# Fitting a nanobody to a VOC family protein

A methionine on one of the target's strands is the hub of this binding site, with side chains from the nanobody's CDR1 and CDR2 loops gathered around it. The target is a VOC family protein from Bacteroidota, and the rest of the site mixes hydrophobic and charged residues.

Target sequence: MNIPNGHQTVMPYLMLNNASAFISFVQQVFNAELTLERKRNEHQLMHAEVQINNSTIMFCDATEEWKAHTANLFVYVANADETYQKAVNAGAETIMPLSNQDYGRTCGITDPTGNVWWITSIH

Starting nanobody: QLQLQESGPGLVKPSETLSLTCTVSGGSVNSLYYFMSWIRQPPGKGLEWIGHIYFFRDTAYNPSLKNRVTISVDTSKNQFSLKLSSVTAADTAVYYCAREDLYTGEIDSRGQGTLVTVSS

Structure prediction before any mutation:
């Protein structure tokens, strides 16, 4: 199977109301690397990709035909407390406060574009 | 083997709409890895990118032309099309359809081209 370098068998493909705001958020909070950006016009992206560690997310600005939907994404991070603080500083809203669970130190947040992130670190 | 072939009228009157179709064989017009593009070359001048169409009929156009350009796709015929409205003599050119790589931005296949003359 000859999938592109840096891609995985299953990847999120997000239709977003504000792809540039999503880029800013994931760069600030998750240290994401913007790996591809193809513009539709001055304000909208036709296709873009970011990489968080070894995982790629594909996304674009939504169209009338392909409307935006919210995603729920589960992300492992080195330190959930630190990542949570970065998320709040970047304008995220808290939907589940930091707590210790049997699967790790975890919280839930909504990013400024409406996606939900379940941020978890394992001790 | 991917092949692209342009078709359409070679003569268009000023103020009318230039309309071309590209038939794609040996590959799909609908691809996540490629744009389907229109480019042109006016006599004695360099190549000019007109625009492209992408997966889900998403389009991007040259800003200098965008108010006059429509690119569309017919997946059932494996074709994509160019309409350029309100043409003038400046739109006289050889028109090419092409496949453009999403990741590199390079043209990896191009049709033979078709001359369209805008003349009164």
């Amino acid at each position: 199977m000859n999938i592109p370098n840096g891609h995985q068998t299953v990847m999120p493909y997000l239709m977003l109301n504000n792809a540039s705001a999503f880029i800013s958020f994931v760069q600030q909070v998750f240290n994401a690397e913007l790996t591809l950006e193809r513009k539709r016009n001055e304000h909208q992206l036709m296709h873009a990709e970011v990489q968080i560690n070894n995982s790629t997310i594909m996304f674009c600005d939504a169209t009338e035909e392909w409307k935006a939907h919210t995603a729920n994404l589960f992300v492992y991070v080195a330190n959930a407390d630190e990542t949570y603080q970065k998320a709040v500083n970047a304008g995220a809203e808290t939907i589940m406060p930091l707590s210790n669970q049997d699967y790790g130190r975890t919280c839930g947040i909504t990013d400024p574009t409406g996606n939900v992130w379940w941020i978890t670190s394992i001790h | 083997q991917l092949q692209l072939q342009e078709s359409g009228p070679g003569l268009v009157k000023p103020s009318e709409t230039l309309s071309l179709t590209c038939t794609v064989s040996g590959g799909s017009v609908n691809s996540l890895y490629y744009f389907m593009s229109w480019i042109r070359q006016p006599p004695g001048k360099g190549l000019e990118w007109i625009g492209h169409i992408y997966f889900f009929r998403d389009t991007a156009y040259n800003p200098s032309l965008k108010n006059r350009v429509t690119i569309s796709v017919d997946t059932s015929k494996n074709q994509f099309s160019l309409k350029l409205s309100s043409v003038t003599a400046a739109d006289t050119a050889v028109y090419y359809c092409a496949r453009e790589d999403l990741y590199t931005g390079e043209i990896d296949s191009r049709g033979q081209g078709t001359l369209v003359t805008v003349s009164s």

Every structure here, and every verdict on whether binding rises, falls or holds, is computed rather than measured. Each variant is compared with the template, meaning the best design so far. Residues are numbered sequentially along each chain, without an antibody numbering scheme.

## Phe35Glu

Q: The binder's Phe35, in CDR1, rests against the target's Arg38 and Met46. True or false: Phe35Glu strengthens predicted binding.

A: False; predicted binding gets much weaker. The variant cannot be placed reliably on the target. Glutamate could in principle pair with arginine, but losing the hydrophobic ring probably matters more.

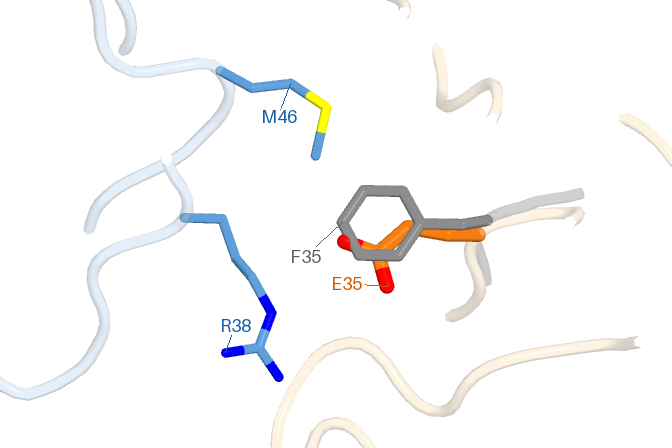
Phe35Glu, with the old side chain in gray, the new one in orange, and the target's Arg38 and Met46 in blue. These views use one predicted model apiece and draw its polar contacts as dashes; some don't hold up in repeat predictions, and the text doesn't count them.

## Leu32Phe

Q: Leu32, also in CDR1, only grazes the target's Tyr13. Can the Leu32Phe variant out-bind the template in the predictions?

A: Yes, it can, and it becomes the template. Phe32 packs against Tyr13, plausibly because a ring offers more reach and a broader face. Elsewhere, binder Tyr103 gains contact with target His7, while binder Tyr33 and Tyr54 lose target Pro4 and His47, respectively.

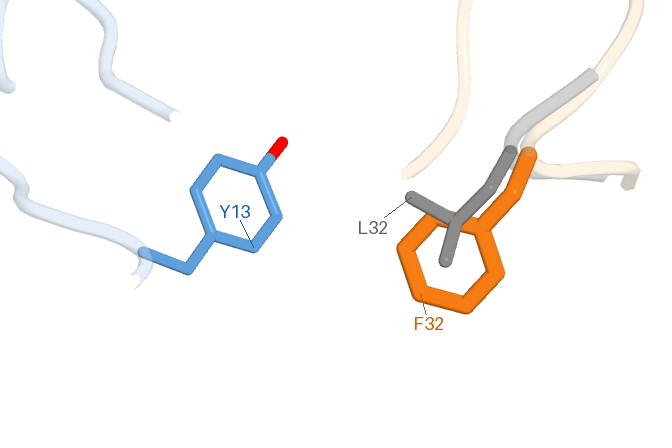
Leu32Phe beside the target's Tyr13.

## Asp58Phe

Q: Asp58, in CDR2, lies against the target's Arg40 and Met46 and forms a salt bridge with the arginine. What is the expected effect of Asp58Phe?

A: It is expected to diminish binding. The ring keeps Met46 and reaches the target's Cys60, Thr63 and Trp66, but abandons Arg40. Binder Tyr33 regains target Pro4, while binder Tyr103 loses target His7. The new packing apparently cannot make up for the salt bridge.

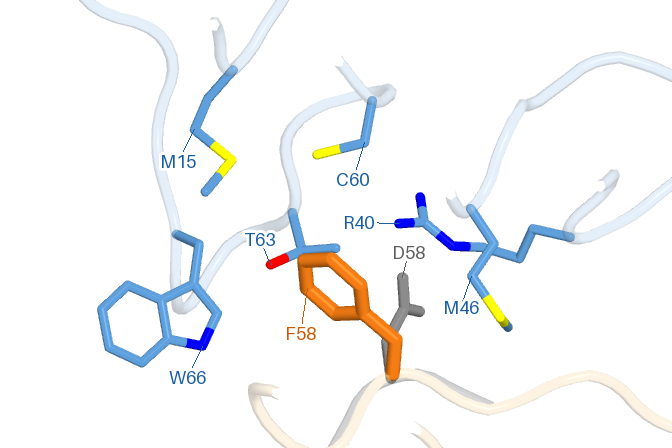
Asp58Phe among the target's Met15, Arg40, Met46, Cys60, Thr63 and Trp66.

## Phe35Gly

Q: Phe35Gly removes the CDR1 side chain that meets the target's Arg38 and Met46. True or false: this strengthens predicted binding.

A: False; predicted binding drops sharply, and no dependable pose emerges. Glycine likely leaves a gap where the ring sat, and may also loosen the backbone.

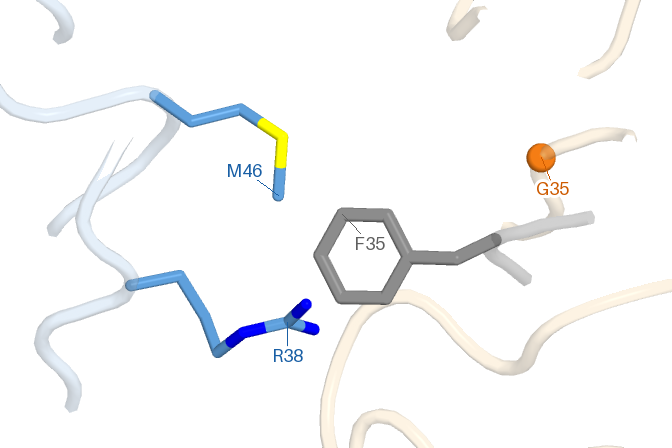
Phe35Gly with the target's Arg38 and Met46.

## Leu102Phe

Q: Leu102, in CDR3, nestles against the target's Leu36 and His47 and makes a backbone hydrogen bond to its Arg38. Can Leu102Phe out-bind the template?

A: No, it is predicted to fall far short. The modelled complex is too uncertain to read contacts from. Both side chains are hydrophobic, so the trouble may be the ring's size and rigidity.

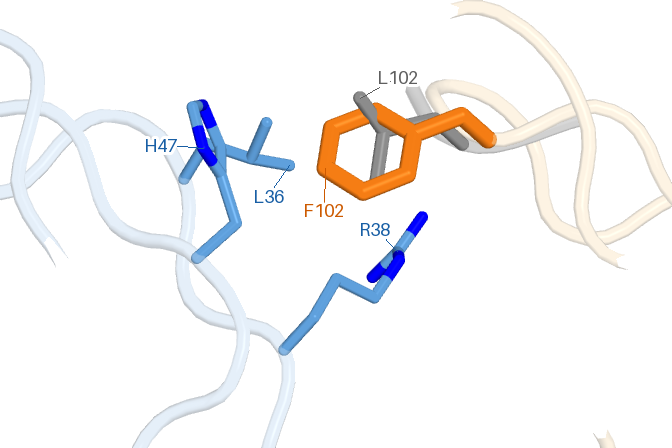
Leu102Phe with the target's Leu36, Arg38 and His47.

## Phe35Glu alongside Phe32

Q: In the template carrying Phe32, binder Phe35 still leans on the target's Arg38 and Met46. What should Phe35Glu do here?

A: It is expected to diminish binding greatly. Glu35 does form a salt bridge with Arg38 and stays against Met46. A charge pair seems a poor substitute for a broad nonpolar face, perhaps because burying a carboxylate beside methionine is costly.

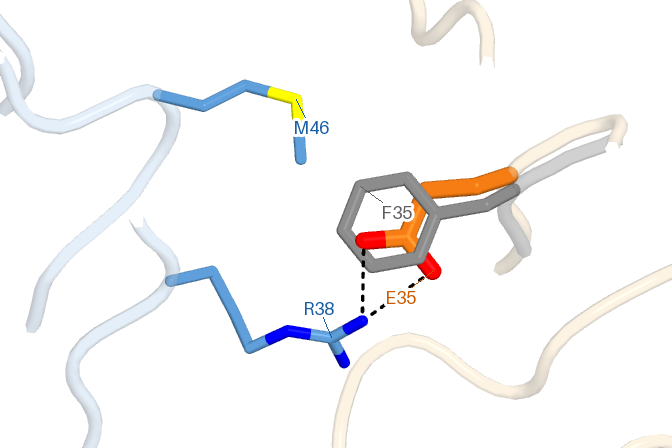
Phe35Glu beside the target's Arg38 and Met46.

## Leu102Trp

Q: Leu102Trp puts a double ring where the CDR3 leucine meets the target's Leu36, His47 and Arg38. True or false: this strengthens predicted binding.

A: False; predicted binding is far weaker, with no trustworthy placement of the nanobody. As with phenylalanine, crowding is a reasonable guess, since a bulky ring could push the loop away from its backbone hydrogen bond.

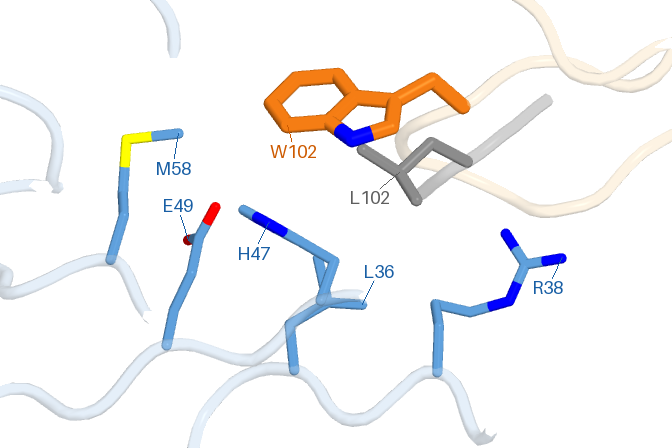
Leu102Trp among the target's Leu36, Arg38, His47, Glu49 and Met58.

## Phe56Leu

Q: Phe56, in CDR2, contacts the target's Tyr13, Met15 and Trp66. Can the Phe56Leu variant out-bind the template?

A: Yes, it is predicted to, and the edit joins Leu32Phe in the template. Leu56 keeps only Trp66, so the contacts alone do not explain the gain. The smaller side chain may simply sit more comfortably.

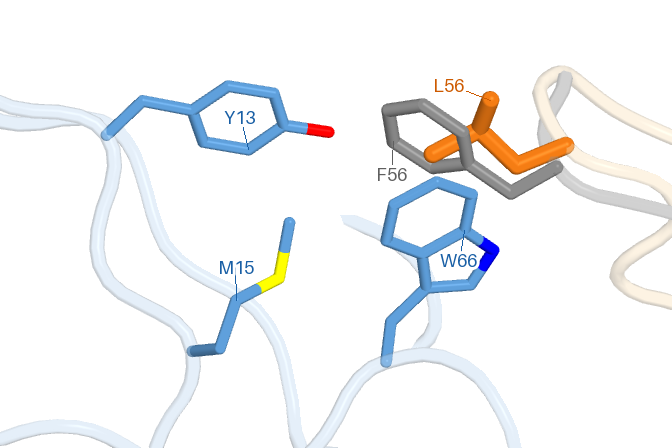
Phe56Leu with the target's Tyr13, Met15 and Trp66.

## Tyr54Asn

Q: Tyr54, in CDR2, sits against the target's Met46. In short, what is the expected effect of Tyr54Asn?

A: It is expected to enhance binding, and the edit is carried forward. Asn54 still touches Met46, and the changes come elsewhere. Binder Phe55 now meets target Tyr13, binder Leu56 makes a backbone hydrogen bond to target Trp66, and binder Glu100 forms a salt bridge with target Arg38. Binder Tyr103 gives up its backbone hydrogen bond to that arginine. Removing the bulky ring may let the loops settle more snugly.

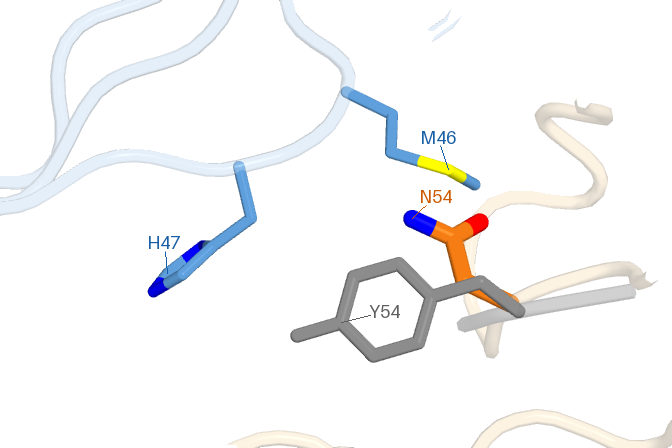
Tyr54Asn beside the target's Met46 and His47.

## Thr59Val

Q: Thr59, in CDR2, just brushes the target's Arg40 and Met46. True or false: Thr59Val strengthens predicted binding.

A: False; predicted binding is essentially unchanged, and the template keeps threonine. Valine has a similar shape and makes the same faint contacts, which suggests that the hydroxyl contributes little.

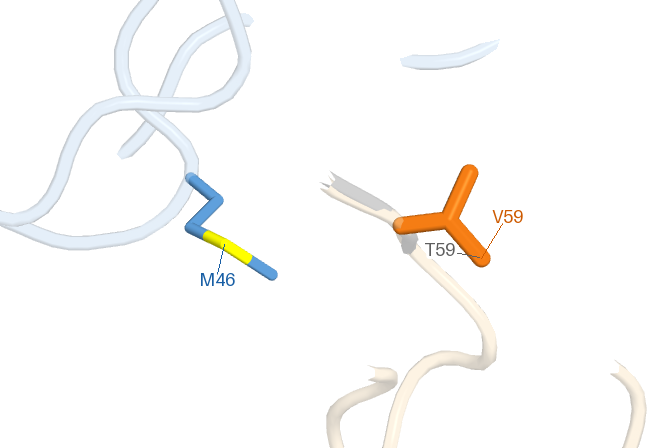
Thr59Val near the target's Met46.

## Phe32Gly

Q: In the current template, Phe32 of CDR1 lies against the target's Tyr13, His47 and Met58. Can Phe32Gly out-bind it?

A: No, its predicted binding falls far short. Gly32 makes no lasting contact with the target. Together with the gain from leucine to phenylalanine, this suggests that the patch rewards a large hydrophobic surface.

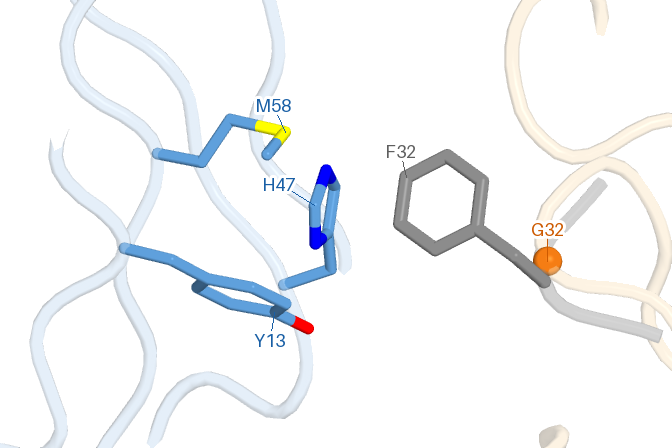
Phe32Gly with the target's Tyr13, His47 and Met58.

## Phe35Glu alongside Phe32, Asn54 and Leu56

Q: With CDR2 edited, binder Phe35 continues to cover the target's Arg38 and Met46. What is the expected effect of Phe35Glu in this setting?

A: It is expected to diminish binding severely. Glu35 pairs with Arg38 but no longer packs against Met46, and binder Phe32 loses target Tyr13. The ring at position 35 may help seat CDR1 as well as supplying contacts of its own.

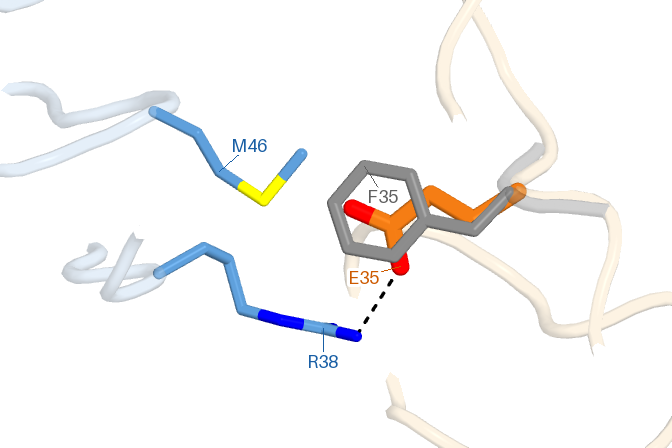
Phe35Glu with the target's Arg38 and Met46.

## Asp58Ala

Q: Asp58Ala trims the CDR2 residue that touches the target's Met46 and pairs with its Arg40. True or false: this strengthens predicted binding.

A: False; predicted binding gets weaker. Ala58 still touches both residues, and binder Leu56 picks up target Met15, but the salt bridge is gone. A small and a large nonpolar replacement both lose ground, which points to the charge as the useful feature.

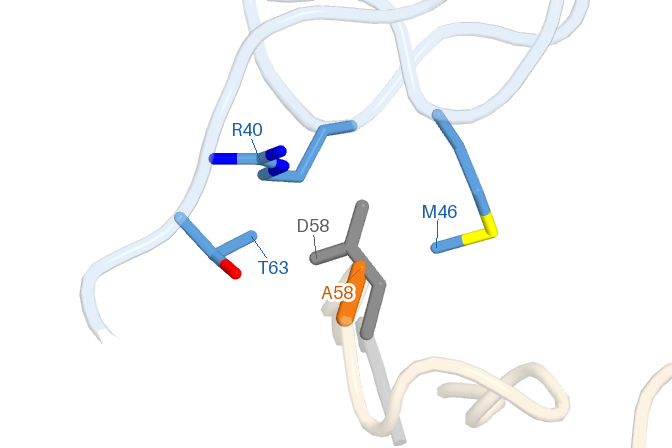
Asp58Ala with the target's Arg40, Met46 and Thr63.

## Phe35His

Q: Phe35His swaps the CDR1 ring lying on the target's Arg38 and Met46 for a smaller, more polar one. Can this variant out-bind the template?

A: No, it is predicted to fall short, though the drop is milder than with glutamate or glycine. His35 only skims both residues. Target Arg38 loses its salt bridge to binder Glu100 and regains the backbone hydrogen bond with binder Tyr103. Histidine probably replaces only part of phenylalanine's nonpolar surface.

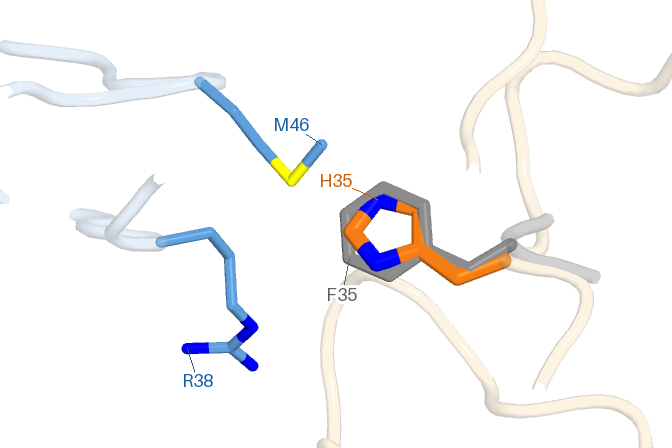
Phe35His beside the target's Arg38 and Met46.

## Leu102Ile

Q: Leu102 of CDR3 still touches the target's Leu36 and His47, with a backbone hydrogen bond to its Arg38. What should we expect from Leu102Ile?

A: It is expected to have essentially no effect on binding, so leucine stays. Ile102 keeps the hydrogen bond but loses the packing against Leu36 and His47. Fitting without disturbing the backbone may matter more here than those side-chain contacts.

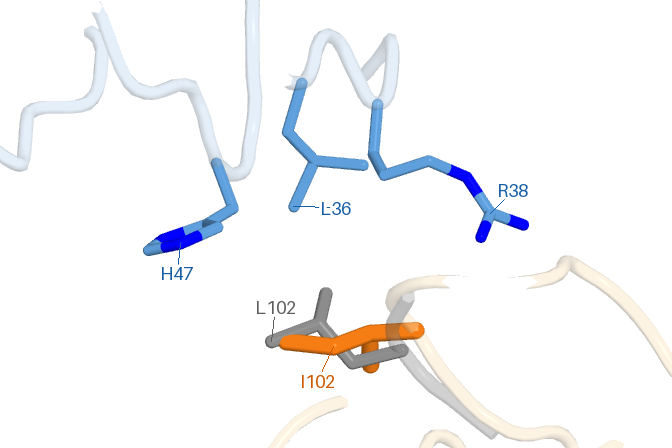
Leu102Ile with the target's Leu36, Arg38 and His47.

## Leu32Phe, Tyr54Asn and Phe56Leu together

The best design of the series carries these three edits. It is predicted to bind far better than the starting nanobody, and its interface is modelled with confidence.

Final sequence: QLQLQESGPGLVKPSETLSLTCTVSGGSVNSFYYFMSWIRQPPGKGLEWIGHINFLRDTAYNPSLKNRVTISVDTSKNQFSLKLSSVTAADTAVYYCAREDLYTGEIDSRGQGTLVTVSS

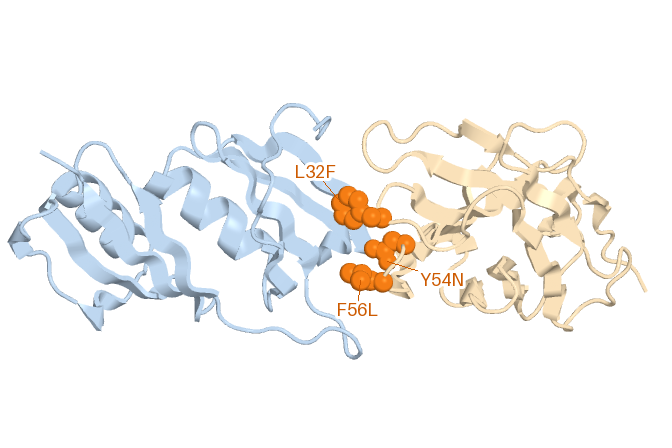
The whole complex, with the target in pale blue, the binder in pale orange, and the Leu32Phe, Tyr54Asn and Phe56Leu side chains as orange spheres.

## What this target wants from a binder

The predictions favor large, nonpolar rings in CDR1: Phe35 against the target's Arg38 and Met46, and Phe32 against its Tyr13, His47 and Met58. They also favor a negative charge at binder position 58, facing target Arg40. The modelled salt bridges from binder Arg57 to target Glu65 and from binder Glu100 to target Arg38 may help too, though no variant edits those positions.

Elsewhere, moderate size is favored. In the binder, asparagine is preferred to tyrosine at 54 and leucine to phenylalanine at 56. Position 102 takes leucine or isoleucine, both of which keep the backbone hydrogen bond to target Arg38, and position 59 accepts threonine or valine.

The predictions argue against glycine at binder positions 32 and 35, glutamate or histidine at 35, nonpolar replacements at 58, and bulky rings at 102. They favor keeping the hydrophobic packing of Phe35 even when a salt bridge is available in its place.